The target is a DUF2384 domain-containing protein from Pseudomonas.

Target sequence: MNEKNRWLVGSVDAGDGSGDMIVNLPTDLLTQAGLGIGDELSVEVENGVVVLRPIGHTSGLRPTPESSRNAFYRTYRSLLETYLCIPTEASELAIHKTIESGFSAVILKALCDEGVLRIADREWIVSSRVFRAYLKDDLPLDVAASDRLYRTVHIVAMATAVFDDSEKAARWLSKPQFHLTEKTPLEFLRTTVGFHHVEEMLIRVSEGLYG

Starting minibinder: SEVYFPNAGNVKAEIRQTDRGIALIIYVDRERLERYLSEEEAEEFIRRLSEALGGEVEIEIVR

Modelled complex:
């Protein structure tokens, strides 16, 4: 049986200066490939052929091998320990209690001094005035600031583990992205919904890097 | 060299309804590509994509 997964179709530049390309998809192609409006695909070019792979709606279908998943999780937890002093064996309940008790302002200062977090990130976590007071009085951050710190470092650690390169992770986190309405992933963390969206993007990047 | 060119995580396409029908939008932006690729790698990917997309394009869908 000829499993025709190759088509010759028309393409044009989007014409808006972005460099984006529009590829016409006949309805028969969409039906045969099981694709519809809203589906996302990855793009590769192999020997002059544009190779498309559906993504997103099958994210749970092809989990990483257990050994790779364990390595990713170990790296992620090692970074949480390095950045926030959360023991790698700490349970989610223990982490929750740590956040409720509050992180030391010294921890946040060290993250900024080492370039893990930018000044803008720190200012979103806690205002400069309040931060100086916490440092002076050796007070832990309140629960709200501690939760914002945790969410930020969680994403930083996750991105660093995904890219296996802190510089690439920092670039990804700091650059505006189309799917985020031209905001950066770090800016998107300012709401819980945005935070979960950035997590999902990192999961998809992870699946593409190992695909 | 082809093994290292971008795939699923770096360059994305989306199927959208347009005023000319249903189309695949391939989002190609140098700044987005350079999040994952060096400047030279991004230029090479864009060059290869442009060559493959010259008016008519051969596509393959892998499930």
């Amino acid at each position: 049986m000829n499993e025709k997964n190759r088509w010759l179709v028309g393409s044009v530049d989007a014409g808006d200066g972005s460099g984006d390309m529009i590829v016409n998809l006949p309805t028969d192609l969409l039906t045969q490939a099981g694709l519809g409006i809203g589906d996302e695909l990855s793009v590769e070019v192999e020997n002059g052929v544009v190779v498309l792979r559906p993504i997103g709606h099958t994210s749970g279908l092809r989990p990483t091998p257990e050994s790779s998943r364990n390595a990713f999780y170990r790296t992620y937890r090692s970074l949480l320990e390095t950045y926030l002093c959360i023991p790698t064996e700490a349970s989610e309940l223990a982490i929750h209690k740590t956040i409720e008790s509050g992180f030391s302002a010294v921890i946040l200062k060290a993250l900024c001094d080492e370039g893990v977090l930018r000044i803008a990130d720190r200012e979103w976590i806690v205002s400069s005035r309040v931060f100086r007071a916490y440092l002076k009085d050796d007070l832990p951050l309140d629960v709200a600031a501690s939760d914002r710190l945790y969410r930020t470092v969680h994403i930083v650690a996750m991105a660093t583990a995904v890219f296996d390169d802190s510089e690439k992770a920092a670039r990804w986190l700091s650059k505006p992205q189309f799917h985020l309405t031209e905001k950066t992933p770090l800016e998107f963390l300012r709401t819980t919904v945005g935070f979960h969206h950035v997590e999902e993007m990192l999961i998809r990047v992870s699946e593409g890097l190992y695909g | 060299s082809e093994v290292y060119f971008p795939n699923a995580g770096n360059v994305k396409a989306e199927i959208r309804q347009t005023d000319r029908g249903i189309a695949l939008i391939i989002y190609v932006d140098r700044e987005r590509l350079e999040r994952y690729l060096s400047e030279e790698e991004a230029e090479e990917f864009i060059r290869r994509l442009s060559e493959a997309l010259g008016g008519e394009v051969e596509i393959e869908i892998v499930r």

All structures and binding outcomes described here are computational predictions, and none was measured by experiment.

## Mutant 1: N7R + I26W

With N7R + I26W, predicted binding was weaker than for the starting design, which remained the current lead. The binder's Ile26, in its second strand, had paired its backbone with target Met21 and rested against target Val23 and Val43, while loop residue Asn7 had no lasting partner. The mutant could not be placed reliably. Tryptophan may have been too bulky for the space beside the valines, although the arginine could also have contributed.

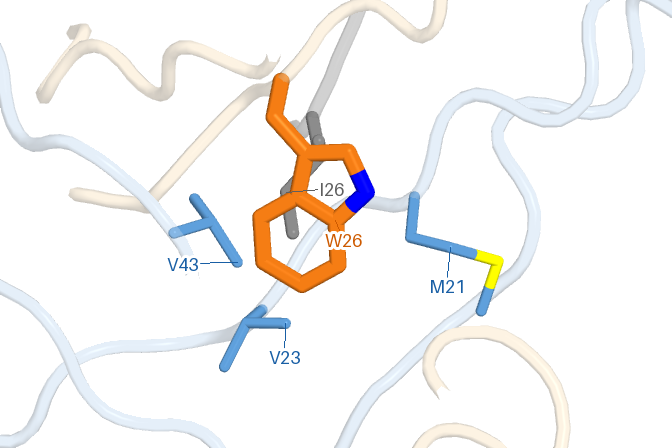
I26W beside target Met21, Val23 and Val43, with the old side chain in gray, the new one in orange and target residues in blue. In every panel, a dashed line is a polar contact in that particular model; the text counts only contacts that most of the models share.

## Mutant 2: E14R + E58R

Computed binding went up with E14R + E58R, and this mutant became the current lead. In the binder's first strand, Glu14 had only grazed an acidic stretch of the target. Arg14 formed a salt bridge with Glu40 there and a hydrogen bond to the backbone of Gly38. In the third strand, Arg58 gave up the glutamate's salt bridge to target Arg6 but kept the backbone pairing with target Val50. Better charge matching at position 14 is the likelier explanation, though neither swap was tested alone.

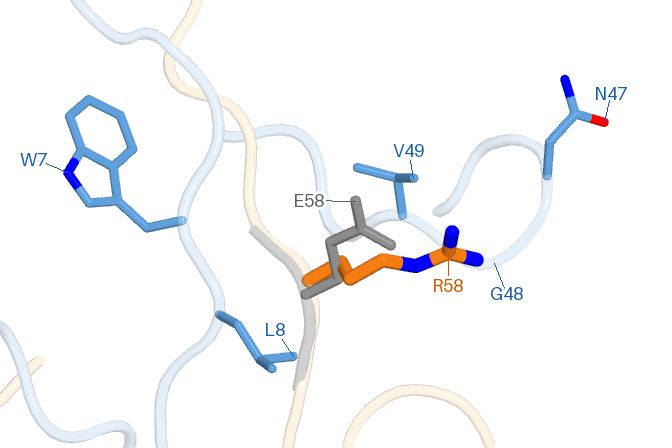
E58R near target Trp7, Leu8, Asn47, Gly48 and Val49, with the old binder laid onto the new pose.

## Mutant 3: A23Y + G55I

The modelled interface deteriorated sharply with A23Y + G55I, and both swaps were dropped. The binder's Ala23 had sat in the second strand, just within reach of target Ile22, Val23 and Leu25, and its loop residue Gly55 had made a backbone hydrogen bond with target Ser11. No dependable arrangement emerged for the mutant. Glycine allows backbone angles that isoleucine resists, so the loop may have been strained, or the tyrosine ring may have fitted poorly.

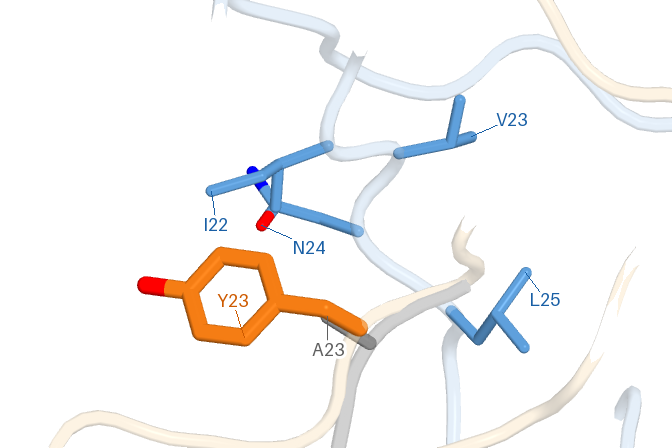
A23Y laid onto the earlier design's pose, beside target Ile22, Val23, Asn24 and Leu25.

## Mutant 4: R14E + Q17L + V28R

R14E + Q17L + V28R was far inferior to the current lead by the score and was discarded. The binder's Arg14 had bridged to target Glu40, its strand neighbor Gln17 had contacted target Glu81, and its loop residue Val28 had hydrogen-bonded through the backbone to target Asp20. The mutant's placement was uncertain. Restoring glutamate probably cost the salt bridge, but the starting design had tolerated Glu14, so the other swaps may well have added to the loss.

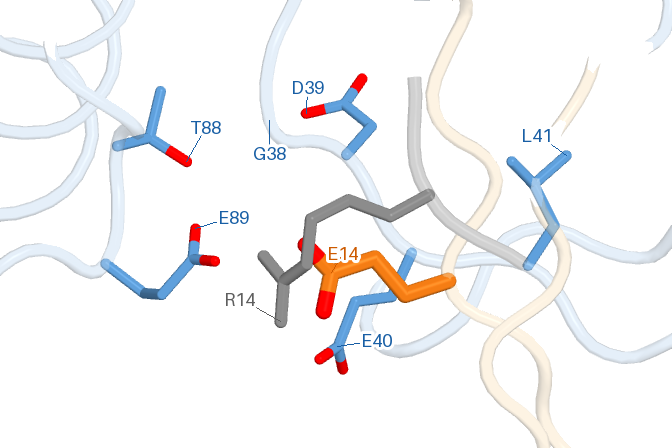
R14E laid onto the earlier design's pose, near target Gly38, Asp39, Glu40, Leu41, Thr88 and Glu89.

## Mutant 5: K12I + V28I

The pair K12I + V28I was computed to be favorable and was carried forward. In the binder's first strand, Ile12 touched the target only lightly, as the lysine had, lying near Leu41, Val43 and Ile55. Binder Ile28 preserved the backbone bond to target Asp20 and, being larger than valine, also reached target Gly19. That extra packing may have helped, as may isoleucine's preference for strands at position 12.

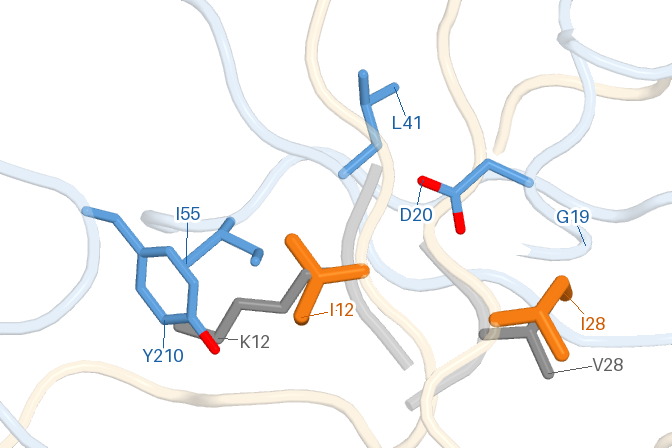
K12I and V28I with target Gly19, Asp20, Leu41, Ile55 and Tyr210, the old binder laid onto the new pose.

## Mutant 6: N10D + E34D

N10D + E34D made predicted binding weaker, leaving the current lead in place. Neither the binder's Asn10, in a loop, nor its Glu34, in the first helix, had held a consistent contact. Afterward Asp10 brushed target Val43, Asp34 still had no partner, and the binder shifted on the target. The contacts offered no clear cause.

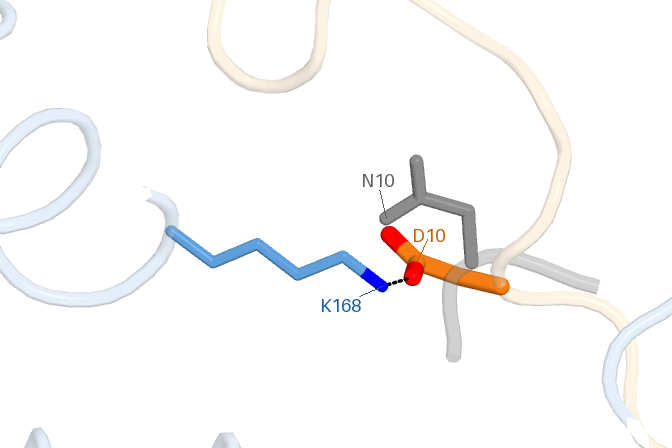
N10D shown with target Lys168.

## Mutant 7: A8N + L24I

Computed binding was essentially unchanged by A8N + L24I, and neither swap was kept. Binder loop position 8 had no regular partner before or after. In the second strand, Ile24 retained the leucine's backbone bond to target Val23 and its packing against target Leu25 and Leu52, though it no longer leaned on Val23. Binder Ile15 lost touch with target Leu25, while Ala13 gained packing with target Leu41. The site apparently accepted another aliphatic side chain of the same size.

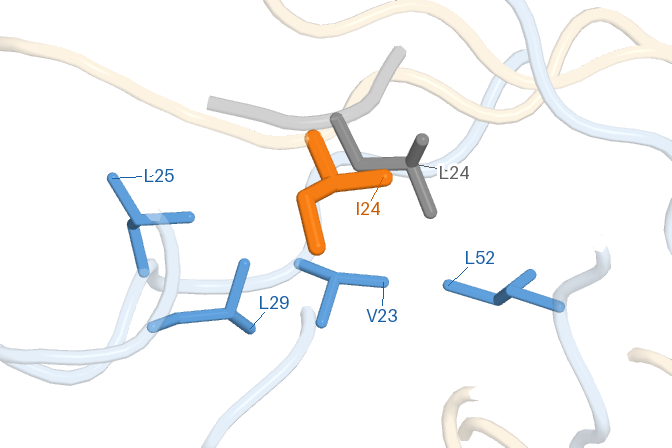
L24I among target Val23, Leu25, Leu29 and Leu52, with the old binder laid onto the new pose.

## Mutant 8: I15A + L49M

Computed binding went down steeply with I15A + L49M, so the current lead stood. The binder's Ile15 had nestled among target Leu25, Leu35, Gly36, Ile37 and Leu41 while its backbone paired with target Gly38 and Asp39. Its Leu49, in the second helix, had covered target Val45. The mutant found no well-defined position. Alanine would leave much of the hydrophobic pocket empty, making I15A the more plausible cause.

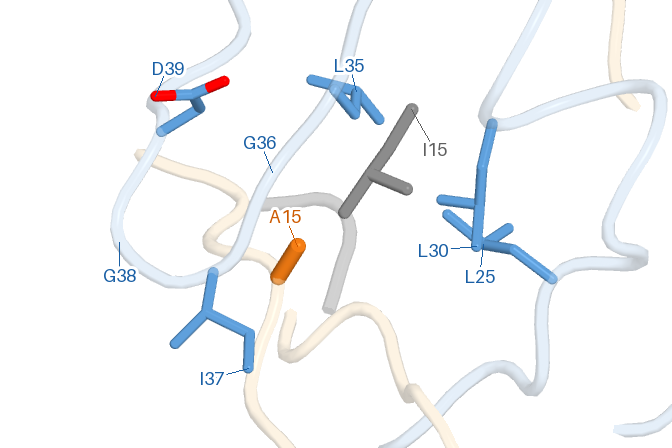
I15A with target Leu25, Leu30, Leu35, Gly36, Ile37, Gly38 and Asp39.

## Mutant 9: R35K + R58L

R35K + R58L was computed to be unfavorable and was set aside. In the binder's first helix, Lys35 lost the arginine's faint contact with target Gln177. Binder Leu58 kept the backbone pairing with target Val50 and added packing against target Arg6, Leu8 and Val49. Elsewhere, the hydrogen bond to target Ser11 moved from binder Leu53 to Gly54, and binder Ile61 parted from target Ala33. These mixed changes did not explain the decline, but added local packing evidently did not guarantee a gain.

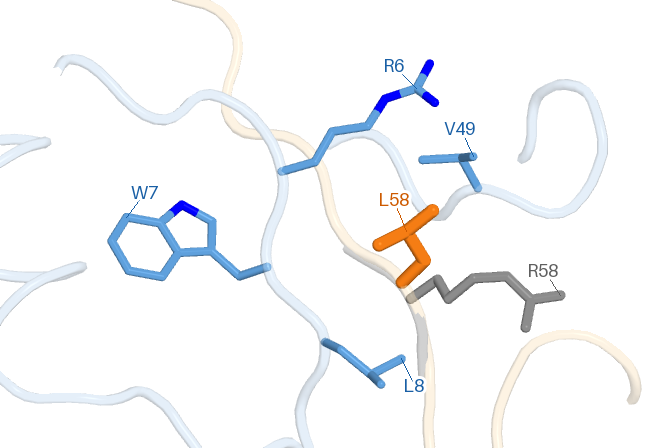
R58L beside target Arg6, Trp7, Leu8 and Val49, with the old binder laid onto the new pose.

## Mutant 10: F5P + L24F

Predicted binding was much weaker for F5P + L24F, which was not retained. Binder loop position 5 had no stable contact as either residue. Binder Phe24 kept the leucine's contacts with target Val23, Leu25 and Leu52 and extended to target Leu41, while binder Ile15 drew away from Leu25. That last change had also occurred harmlessly in mutant 7. The ring may have crowded the site, or proline may have distorted the loop; the contacts did not settle which.

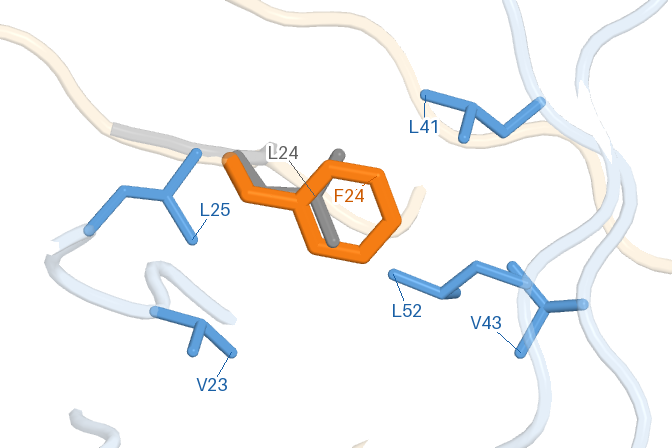
L24F among target Val23, Leu25, Leu41, Val43 and Leu52, with the old binder laid onto the new pose.

## Mutant 11: I15A + Y36P

Under I15A + Y36P the modelled interface deteriorated greatly, and the current lead was kept. The binder again lost the isoleucine that filled the pocket around target Leu25, Ile37 and Leu41, along with Tyr36, which had lain against target Phe163 and Trp172. The complex could not be modelled with confidence. Proline may have disrupted the binder's first helix, but a second large loss involving I15A strengthened the case for Ile15 as an anchor.

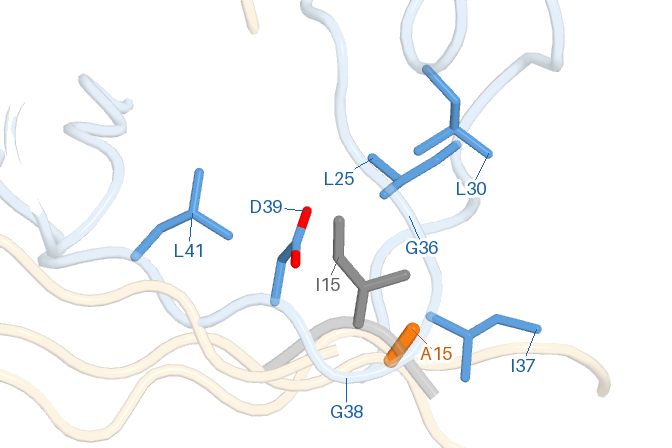
I15A laid onto the earlier design's pose, with target Leu25, Leu30, Gly36, Ile37, Gly38, Asp39 and Leu41.

## Mutant 12: A23K + I59L + E60R

The modelled interface improved with A23K + I59L + E60R, giving a new current lead. Where alanine had made only glancing contact, binder Lys23 lay along target Ile22 and hydrogen-bonded to target Asn24. In the third strand, Leu59 extended the isoleucine's packing from target Val9 to Val50 and Leu52. Binder Arg60 exchanged a salt bridge with target Arg6 for one with target Glu46, at the price of a like charge near Arg6. The backbone pairing survived at positions 59 and 60, and any of the three swaps could have supplied the gain.

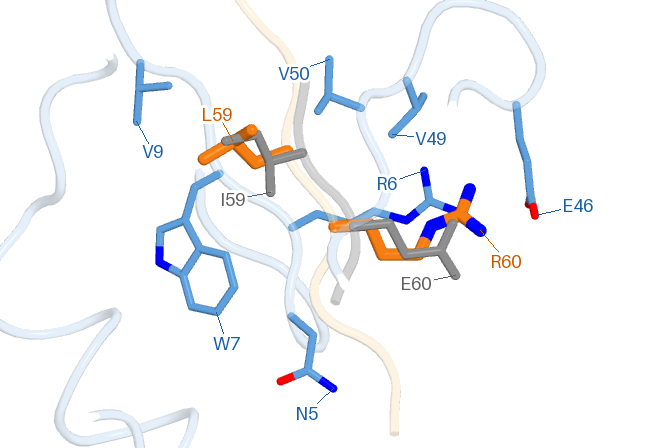
I59L and E60R with target Asn5, Arg6, Trp7, Val9, Glu46, Val49 and Val50, the old binder laid onto the new pose.

## Mutant 13: Y4M + Y36D

Y4M + Y36D left predicted binding about level and was not adopted. By this stage neither binder tyrosine, in the opening loop or the first helix, had a persistent target contact, and their replacements made none. Binder Leu53 gained packing with target Val50, and Arg63 a hydrogen bond to target His57, without evident benefit. The aromatic ring at position 36 thus appeared dispensable.

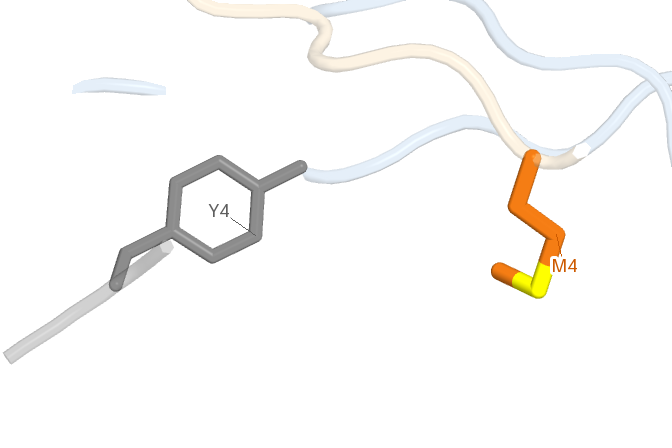
Y4M with the old binder laid onto the new pose and no target residue close enough to be drawn.

## Mutant 14: F5D + I61L

F5D + I61L was superior by the score and became the current lead. Binder Asp5, like the phenylalanine, had no steady partner. In the third strand, Leu61 kept the backbone bond to target Asn5 and the packing against target Trp7, Ala33 and Leu52, while trading target Leu29 for Pro54. Binder Leu59 also reached target Val23, although Arg63 lost a hydrogen bond to target Ala33. Leucine's different branching may have seated the strand better, and a polar residue may have suited the loop.

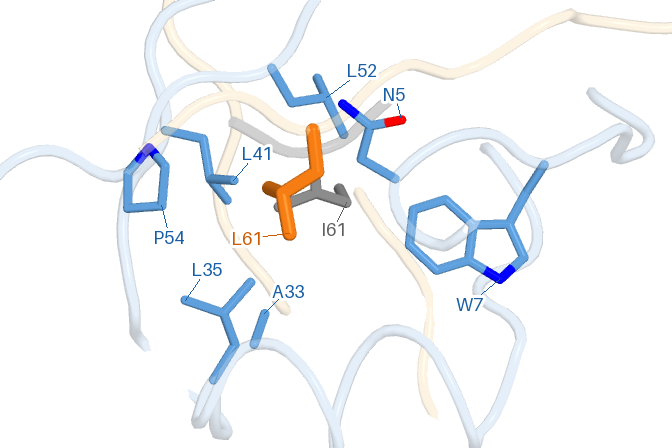
I61L among target Asn5, Trp7, Ala33, Leu35, Leu41, Leu52 and Pro54, with the old binder laid onto the new pose.

## Mutant 15: L49A + R58P

Computed binding went down markedly with L49A + R58P, and both swaps were rejected. Binder Ala49 scarcely reached target Val45, which the leucine had covered. Binder Pro58 still touched target Leu8 and Val49 and kept a backbone bond with target Val50, but lost the arginine's hydrogen bond to target Asn47. Its neighbor Val57 also lost packing with target Val9. Proline lacks an amide hydrogen and fits strands poorly, so both a disturbed strand and reduced helix packing were plausible causes.

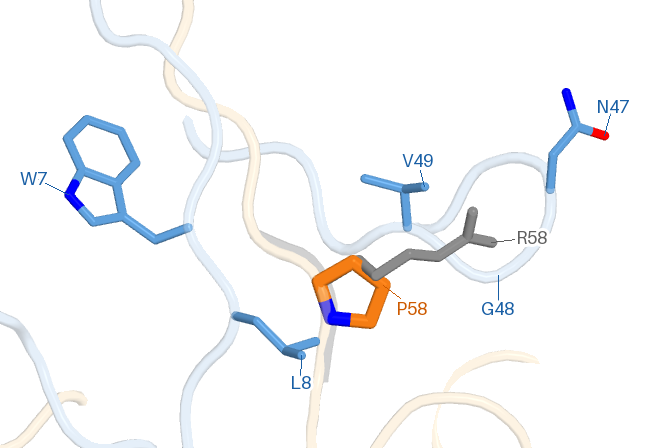
R58P beside target Trp7, Leu8, Asn47, Gly48 and Val49.

## The final design

Mutant 14 was the best design overall, with a confidently modelled interface and far stronger predicted binding than the start. It carried F5D + K12I + E14R + A23K + V28I + E58R + I59L + E60R + I61L.

Final sequence: SEVYDPNAGNVIARIRQTDRGIKLIIYIDRERLERYLSEEEAEEFIRRLSEALGGEVRLRLVR

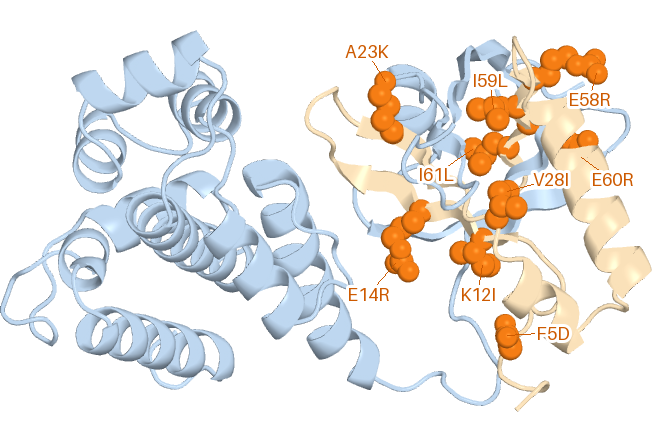
The whole final complex, with the target in pale blue, the binder in pale orange and side chains that differ from the start as orange spheres.

The predictions favor a binder whose three strands pair backbone to backbone with the target: positions 11–15 with target Gly38–Val43, positions 24 and 26 with target Val23 and Met21, and positions 57–62 with target Asn5–Val9 and Val50–Leu52. Aliphatic side chains suit the hydrophobic surfaces between them, with isoleucine at 15 and 26, leucine or isoleucine at 24, and leucine at 59 and 61. Ile28 and Leu49 extend the packing to target Gly19 and Val45.

Around this core, the predictions favor long basic residues with specific partners: binder Arg14 for target Glu40 and Glu89, Lys23 for Asn24, Arg58 for the backbone of Asn47, and Arg60 for Glu46. Because swaps were always combined, these individual preferences are inferences. The changes to avoid, on the same evidence, are alanine at binder positions 15 or 49, aromatic rings at 23, 24 or 26, a branched residue in place of Gly55, and proline within a strand or helix.